User: What is the target?

Advisor: An NAD(P)-binding domain-containing protein from Burkholderiales, possibly just one domain of it.

User: Where does the binder, a nanobody, sit on it? Here are the sequences.

Target: MKIGIIGTGNIGGALARKLSAAGHDVRVANSSGTEGARAFAREIGAEPTDVHGAVASVNVIILAIPLPAMRELPAHLFD

Starting nanobody: QVQLVESGGGLVQAGGSLRLSCAASGFISRLAIIYWYRQAPGKEREWVAAIELLFGLTEYADSVKGRFTISRDNAKNTVYLQMNSLKPEDTAVYYCYVYQRREYWGQGTQVTVSA

Backbone model:
Amino acid sequence: MKIGIIGTGNIGGALARKLSAAGHDVRVANSSGTEGARAFAREIGAEPTDVHGAVASVNVIILAIPLPAMRELPAHLFD
Amino acid sequence: QVQLVESGGGLVQAGGSLRLSCAASGFISRLAIIYWYRQAPGKEREWVAAIELLFGLTEYADSVKGRFTISRDNAKNTVYLQMNSLKPEDTAVYYCYVYQRREYWGQGTQVTVSA
């Protein structure tokens, strides 16, 4: 299953770790862009991406970010 | 279509306890994350706690750690917020929230903690 996760905090990071270990194709994005997510993604065997890559052509999108941070997401990201 | 309905609010004395429920109808993915937010009069809506439904992982705002416990019963499509050691500053309307293709908010339940 292709899974996009936005947010690598406590829940988002733990969820990404568990889903990647279960063999899913996991993409992770955080506020630091693709490069900022790279170390964490490499650690858990996930693909680092920006928010656009986390929502593109995935089966499930998981938003693990607080409401104020959702307002900083690009307009039309989920269109 | 998802609907979220909160219940369990009320008036309680400081030091007391309440348990809130958030019942979901419609389809909720097991990969969803359910949030509790609260809003006191004249203040912005504030995050309180979160639970993800697949593994039961939880997270809490610092202001409620050790006093509040979020839990879920997937068979009932319900998330709970157990609030212990309540303080007057916990007084607010409490909302449950999920994002699944779009935002879904419940109508809110009033919690009032008297001194």

Advisor: On a largely hydrophobic surface that includes the helix spanning target N10 to L19, the strand from V60 to L63, and the loop and helix that follow. Numbering is sequential along each chain, with no antibody scheme. All structures and outcomes here are computed, and none has been measured.

User: Would I33W, Y35L and T58F together make a stronger or weaker candidate?

Advisor: Far weaker, by prediction. Binder I33 nestles against target I11, I62 and A64, Y35 hydrogen-bonds to the L63 backbone, and T58 grazes I11. The candidate has no reliable docked structure. Added bulk may be responsible, but no substitution can be singled out.

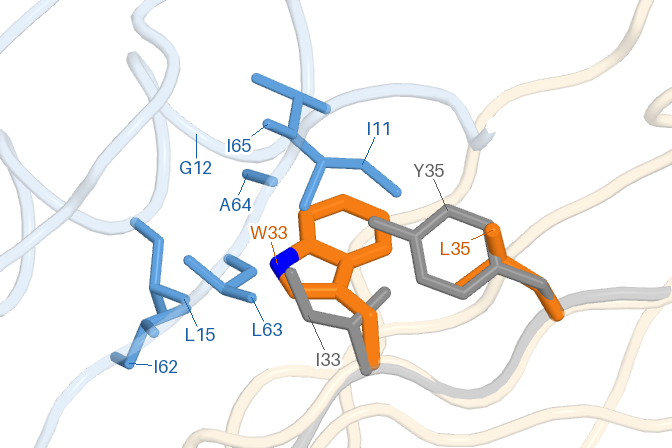
I33W and Y35L laid onto the earlier pose near target I11, I62 and L63, with old side chains gray, new ones orange and target residues blue. In every panel, a dashed line is a polar contact in that particular model; the text follows the consensus of the predictions, so the two can differ.

User: Does Y35E push affinity up or down?

Advisor: Neither, the predictions suggest. The glutamate gives up the hydrogen bond to target L63 and only brushes I65, so that bond appears dispensable.

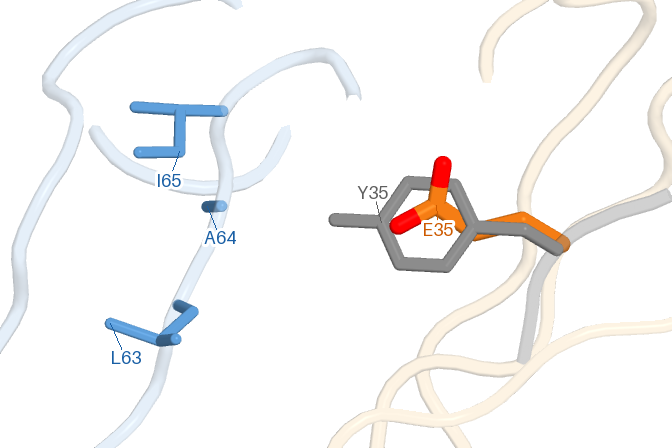
Y35E beside target L63, A64 and I65.

User: What would you expect from E59Y?

Advisor: Expect much weaker binding. Binder E59, in CDR2, hydrogen-bonds to target N10 and rests against N10 and I11. With tyrosine, no dependable pose emerges, perhaps because the ring cannot fit this polar contact.

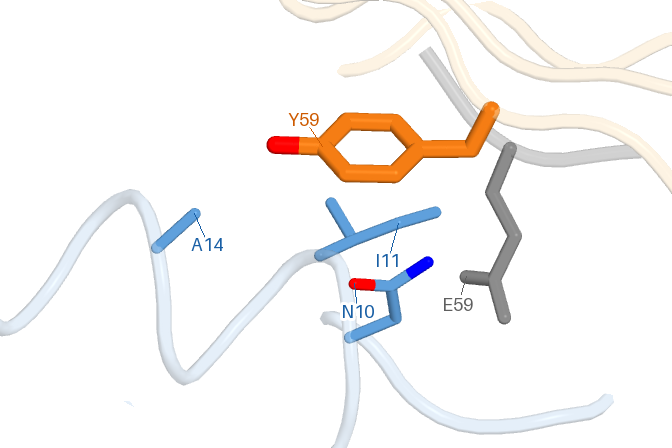
E59Y near target N10, I11 and A14.

User: I'm worried I51L might wreck binding. Should I be?

Advisor: No, predicted binding holds about level. Binder I51 only skims target I11, and leucine makes no lasting contact. Binder R45 picks up target L67, without evident benefit.

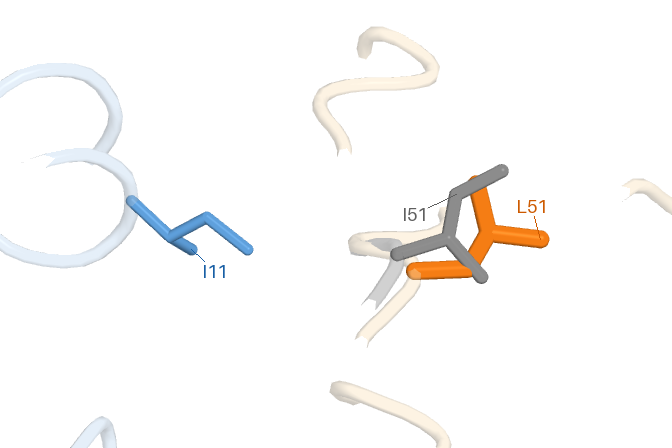
I51L near target I11.

User: Is E52D stronger or weaker?

Advisor: Neither, it is modelled as about equivalent. Binder E52 lies against target I11 and L15. The shorter aspartate keeps only L15, which seems to suffice.

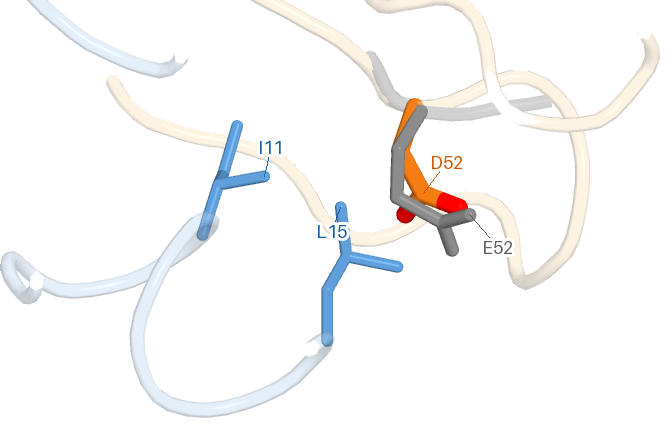
E52D beside target I11 and L15.

User: Does Y99W move affinity up or down?

Advisor: Sharply up, by prediction, making this the incumbent. In CDR3, binder Y99 meets target L63, M70 and F78. Tryptophan keeps L63 and F78 and trades M70 for I61. Its broader ring probably covers this hydrophobic patch more fully.

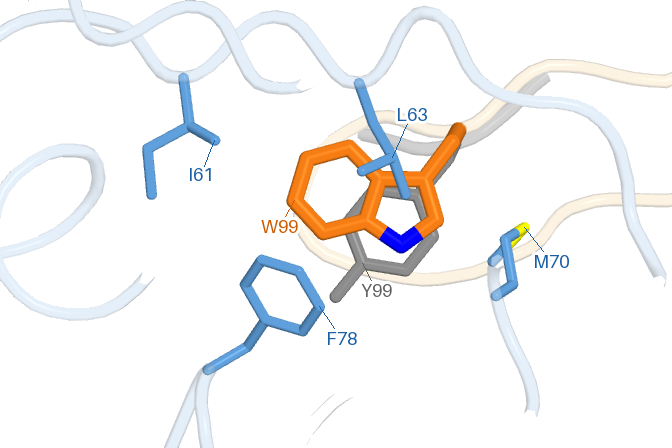
Y99W among target I61, L63, M70 and F78.

User: What should I expect from adding A50V and Y97I?

Advisor: Expect weaker binding. Binder V50 presses on target I11, which alanine scarcely reaches, but I97 loses tyrosine's light touch on L67 and M70. Binder I33 also lets go of I11. New hydrogen bonds from binder Y35 and R101 to the target backbone apparently cannot compensate.

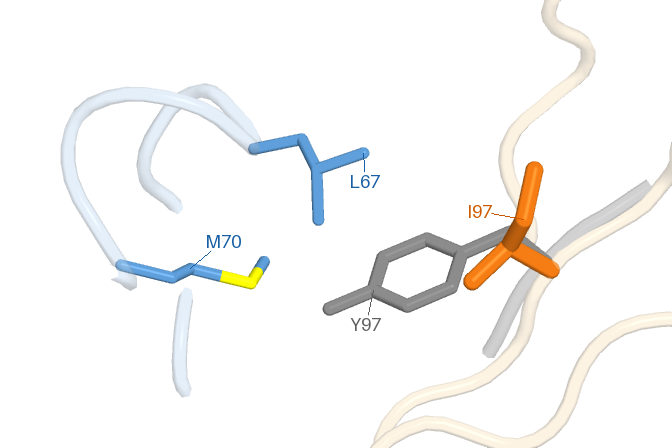
Y97I near target L67 and M70.

User: Should I worry about combining Y35W, I51Q and T58V?

Advisor: No, binding is predicted to improve, and all three join the incumbent. Binder W35 exchanges the hydrogen bond to target L63 for packing along A64, I65 and P66, and binder W47 gains P66 too. Positions 51 and 58 still just graze I11. A broad ring against the loop is a plausible explanation, though Y35W is not tried alone.

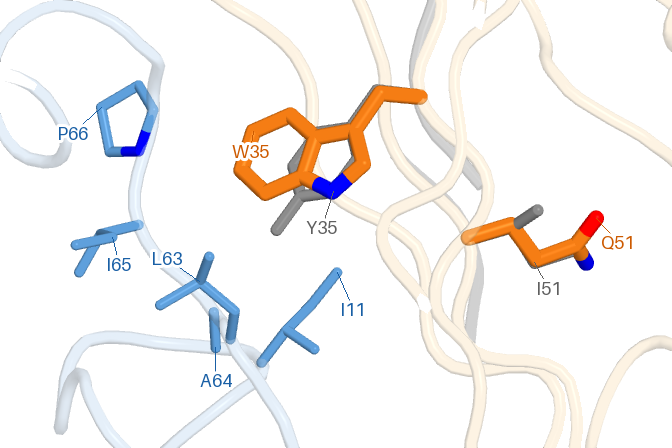
Y35W and I51Q with target I11 and the stretch from L63 to P66.

User: Would I33L, L54V and E59D make a stronger or weaker candidate?

Advisor: Weaker, as modelled. Binder L33 keeps target I11 and A64 but drops L15 and I62, while V54 loses a faint contact with L19. D59 preserves glutamate's contacts, including the N10 hydrogen bond. That suggests isoleucine's shape matters at 33, without proving it.

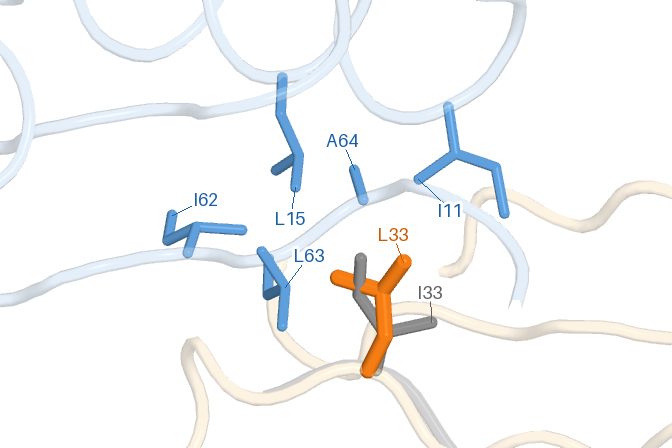
I33L among target I11, L15, I62 and A64.

User: Up or down with F55V and Y97I?

Advisor: Far down, the predictions say. Binder F55 spans target L15 and K18, whereas valine reaches only K18, and I97 slips off M70. The salt bridge from binder E44 to target R71 also disappears, as does W47's contact with P66. Removing both rings probably leaves hydrophobic surface uncovered.

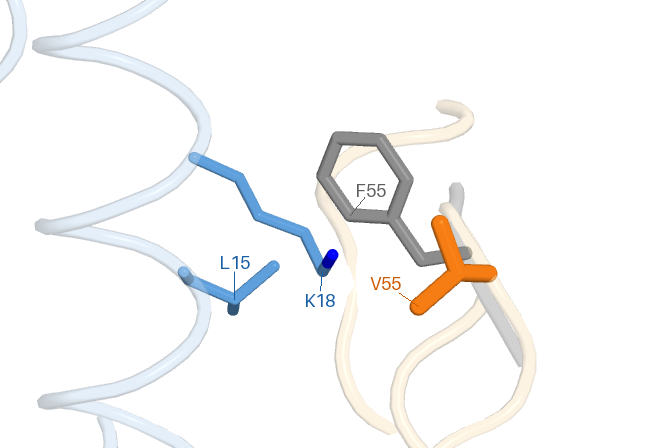
F55V beside target L15 and K18.

User: What would you expect from L31Q, L54Y and F55L?

Advisor: Weaker binding is expected. Binder Q31 retains target L19 and I62 but loses V60. Y54 now leans on L15 and L19, and L55 adds A14 to L15 and K18, while binder L57 loses K18. Placing a polar amide among hydrophobic side chains may outweigh the gains, though the substitutions cannot be separated.

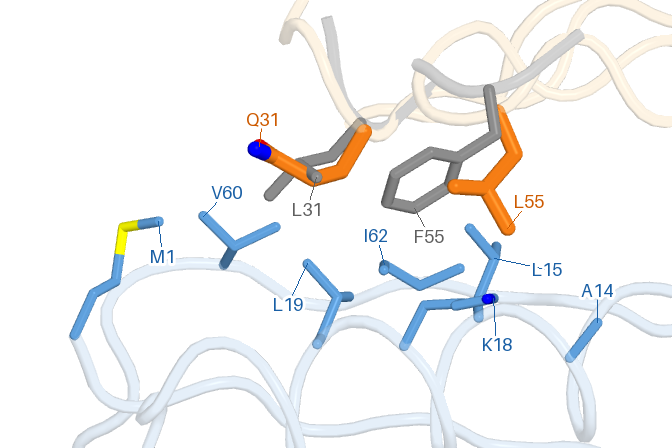
L31Q and F55L near target L15, K18, L19, V60 and I62.

User: Could L57M wreck binding?

Advisor: No, computed binding is about unchanged. Methionine keeps leucine's contacts with target A14 and K18 and adds L15, but binder W47 loses P66. The incumbent stays.

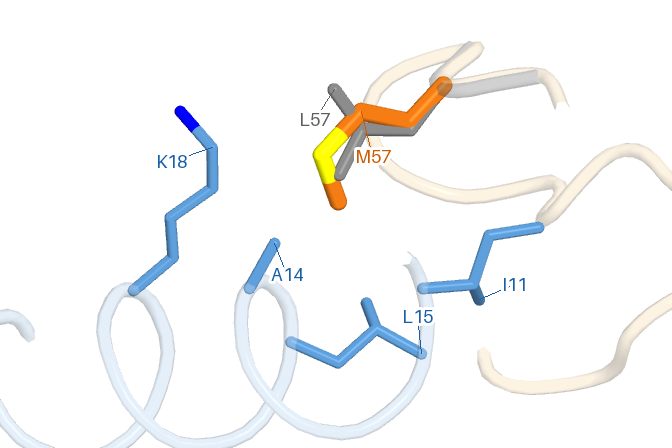
L57M beside target A14, L15 and K18.

User: Is L57M with Y97F stronger or weaker?

Advisor: Stronger, by prediction, and both enter the incumbent. Binder M57 again covers target A14, L15 and K18, while F97 settles against M70, which tyrosine only brushes. Since L57M alone is neutral, Y97F appears to make the difference, at least alongside it. A ring without the hydroxyl may suit methionine's nonpolar side chain better.

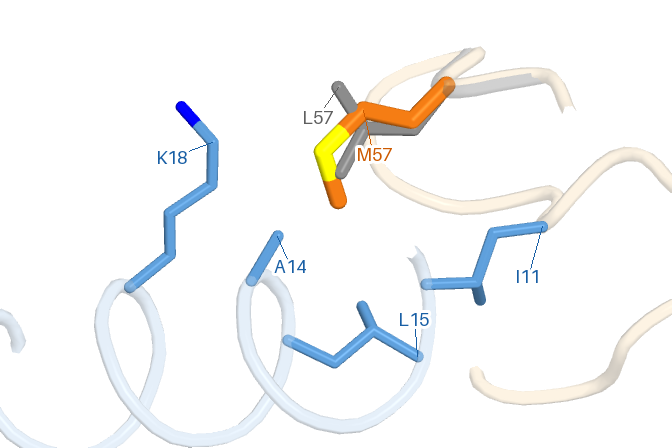
L57M, from the paired candidate, against target A14, L15 and K18.

User: Does R101G send affinity up or down?

Advisor: Neither way, as modelled. Binder R101 hardly reaches target F78, so glycine sacrifices little. Binder W99 and E103 gain contact with M70, but the incumbent stands.

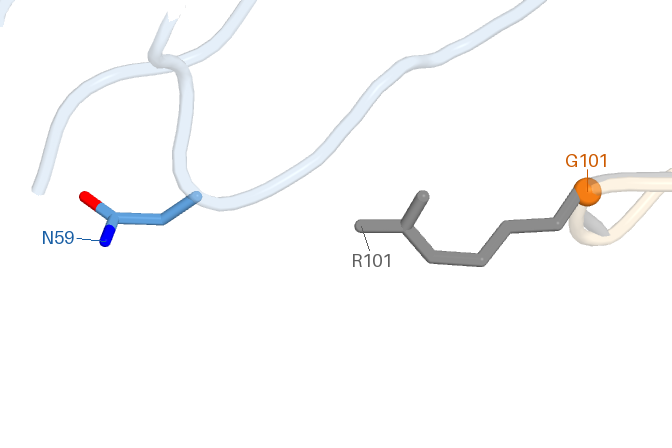
R101G near target N59.

User: What do you expect of L54A with V58P?

Advisor: Expect weaker binding. Binder position 54 swaps a faint touch on target L19 for one on L15, and 58 loses its slight contact with I11. These small changes don't explain the drop. Proline might distort the backbone beside binder E59.

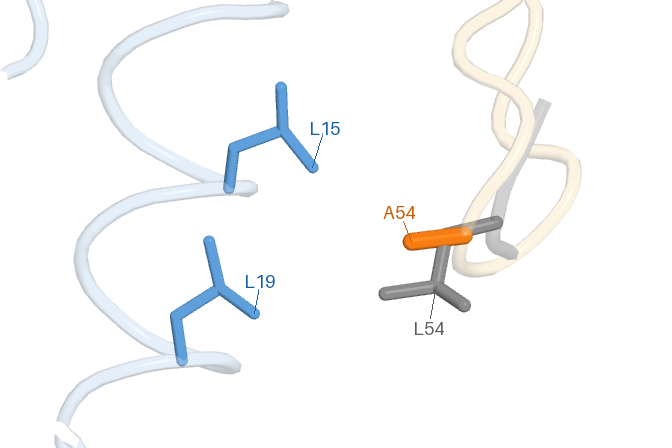
L54A near target L15 and L19.

User: Are E52L and M57I cause for worry?

Advisor: Yes, binding is predicted to worsen greatly. Binder L52 loses target I11, and both I57 and I33 lose L15. Aspartate at 52 also gives up I11, harmlessly, so likelier causes are the missing acid or a branched residue at 57 disturbing the packing around L15.

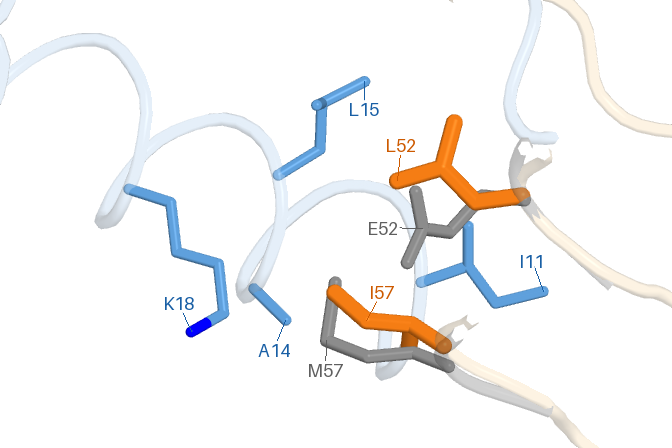
M57I and E52L beside target I11, A14, L15 and K18.

User: Would W99R be stronger or weaker?

Advisor: Far weaker, the modelling indicates. Arginine keeps target L63 and gains M70 but loses I61 and F78. Farther off, binder L31 loses L19, and I33 and M57 lose L15. A charge in this hydrophobic patch probably unsettles the whole interface.

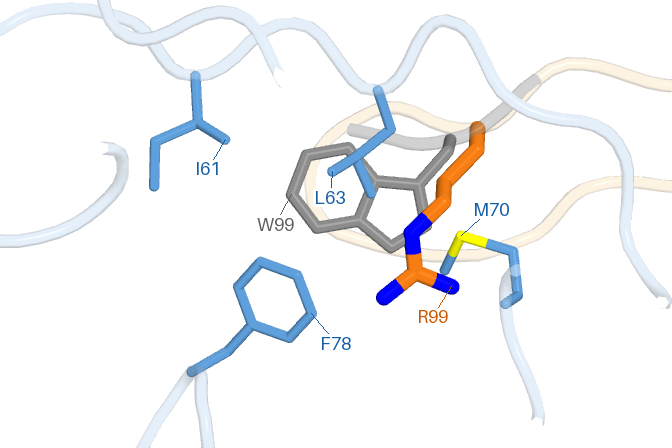
W99R among target I61, L63, M70 and F78.

User: Which design comes out best?

Advisor: The incumbent, carrying Y35W, I51Q, L57M, T58V, Y97F and Y99W. It has a confidently modelled interface and is predicted to bind far better than the start.

Final nanobody: QVQLVESGGGLVQAGGSLRLSCAASGFISRLAIIWWYRQAPGKEREWVAAQELLFGMVEYADSVKGRFTISRDNAKNTVYLQMNSLKPEDTAVYYCFVWQRREYWGQGTQVTVSA

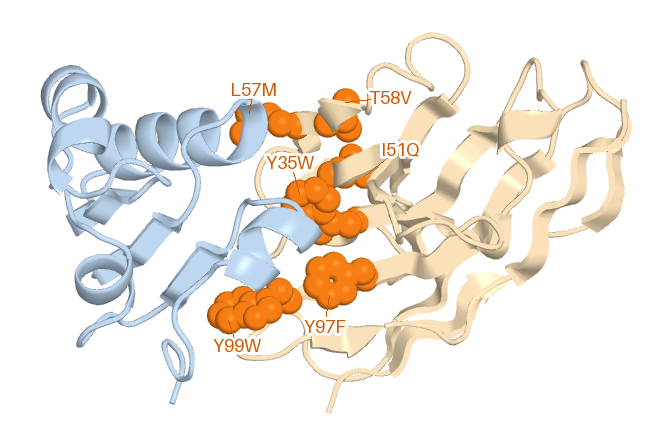
The final complex, with the target pale blue, the binder pale orange and side chains that differ from the start as orange spheres.

User: So what does this target want from a binder?

Advisor: The predictions favor broad hydrophobic coverage with a few polar contacts. The clearest preference is tryptophan at binder 99, against target I61, L63 and F78. Phenylalanine at 97 suits M70, and tryptophan at 35 appears to suit the loop from A64 to P66. Binder L31, I33 and F55 cover the target's first helix and neighboring strand, with leucine or methionine at 57. Binder E59 hydrogen-bonds to target N10, and either acid serves at 52. Binder Y37 and W105 hold target L67, and E103 pairs with R71, though these are never varied. Positions 51 and 101 look tolerant.

The predictions argue against arginine at binder 99 and tyrosine at 59. With less certainty, since they appear only in combinations, they also disfavor replacing I33, a polar residue at 31, losing the ring at 55 or 97, proline at 58, and leucine at 52 paired with isoleucine at 57.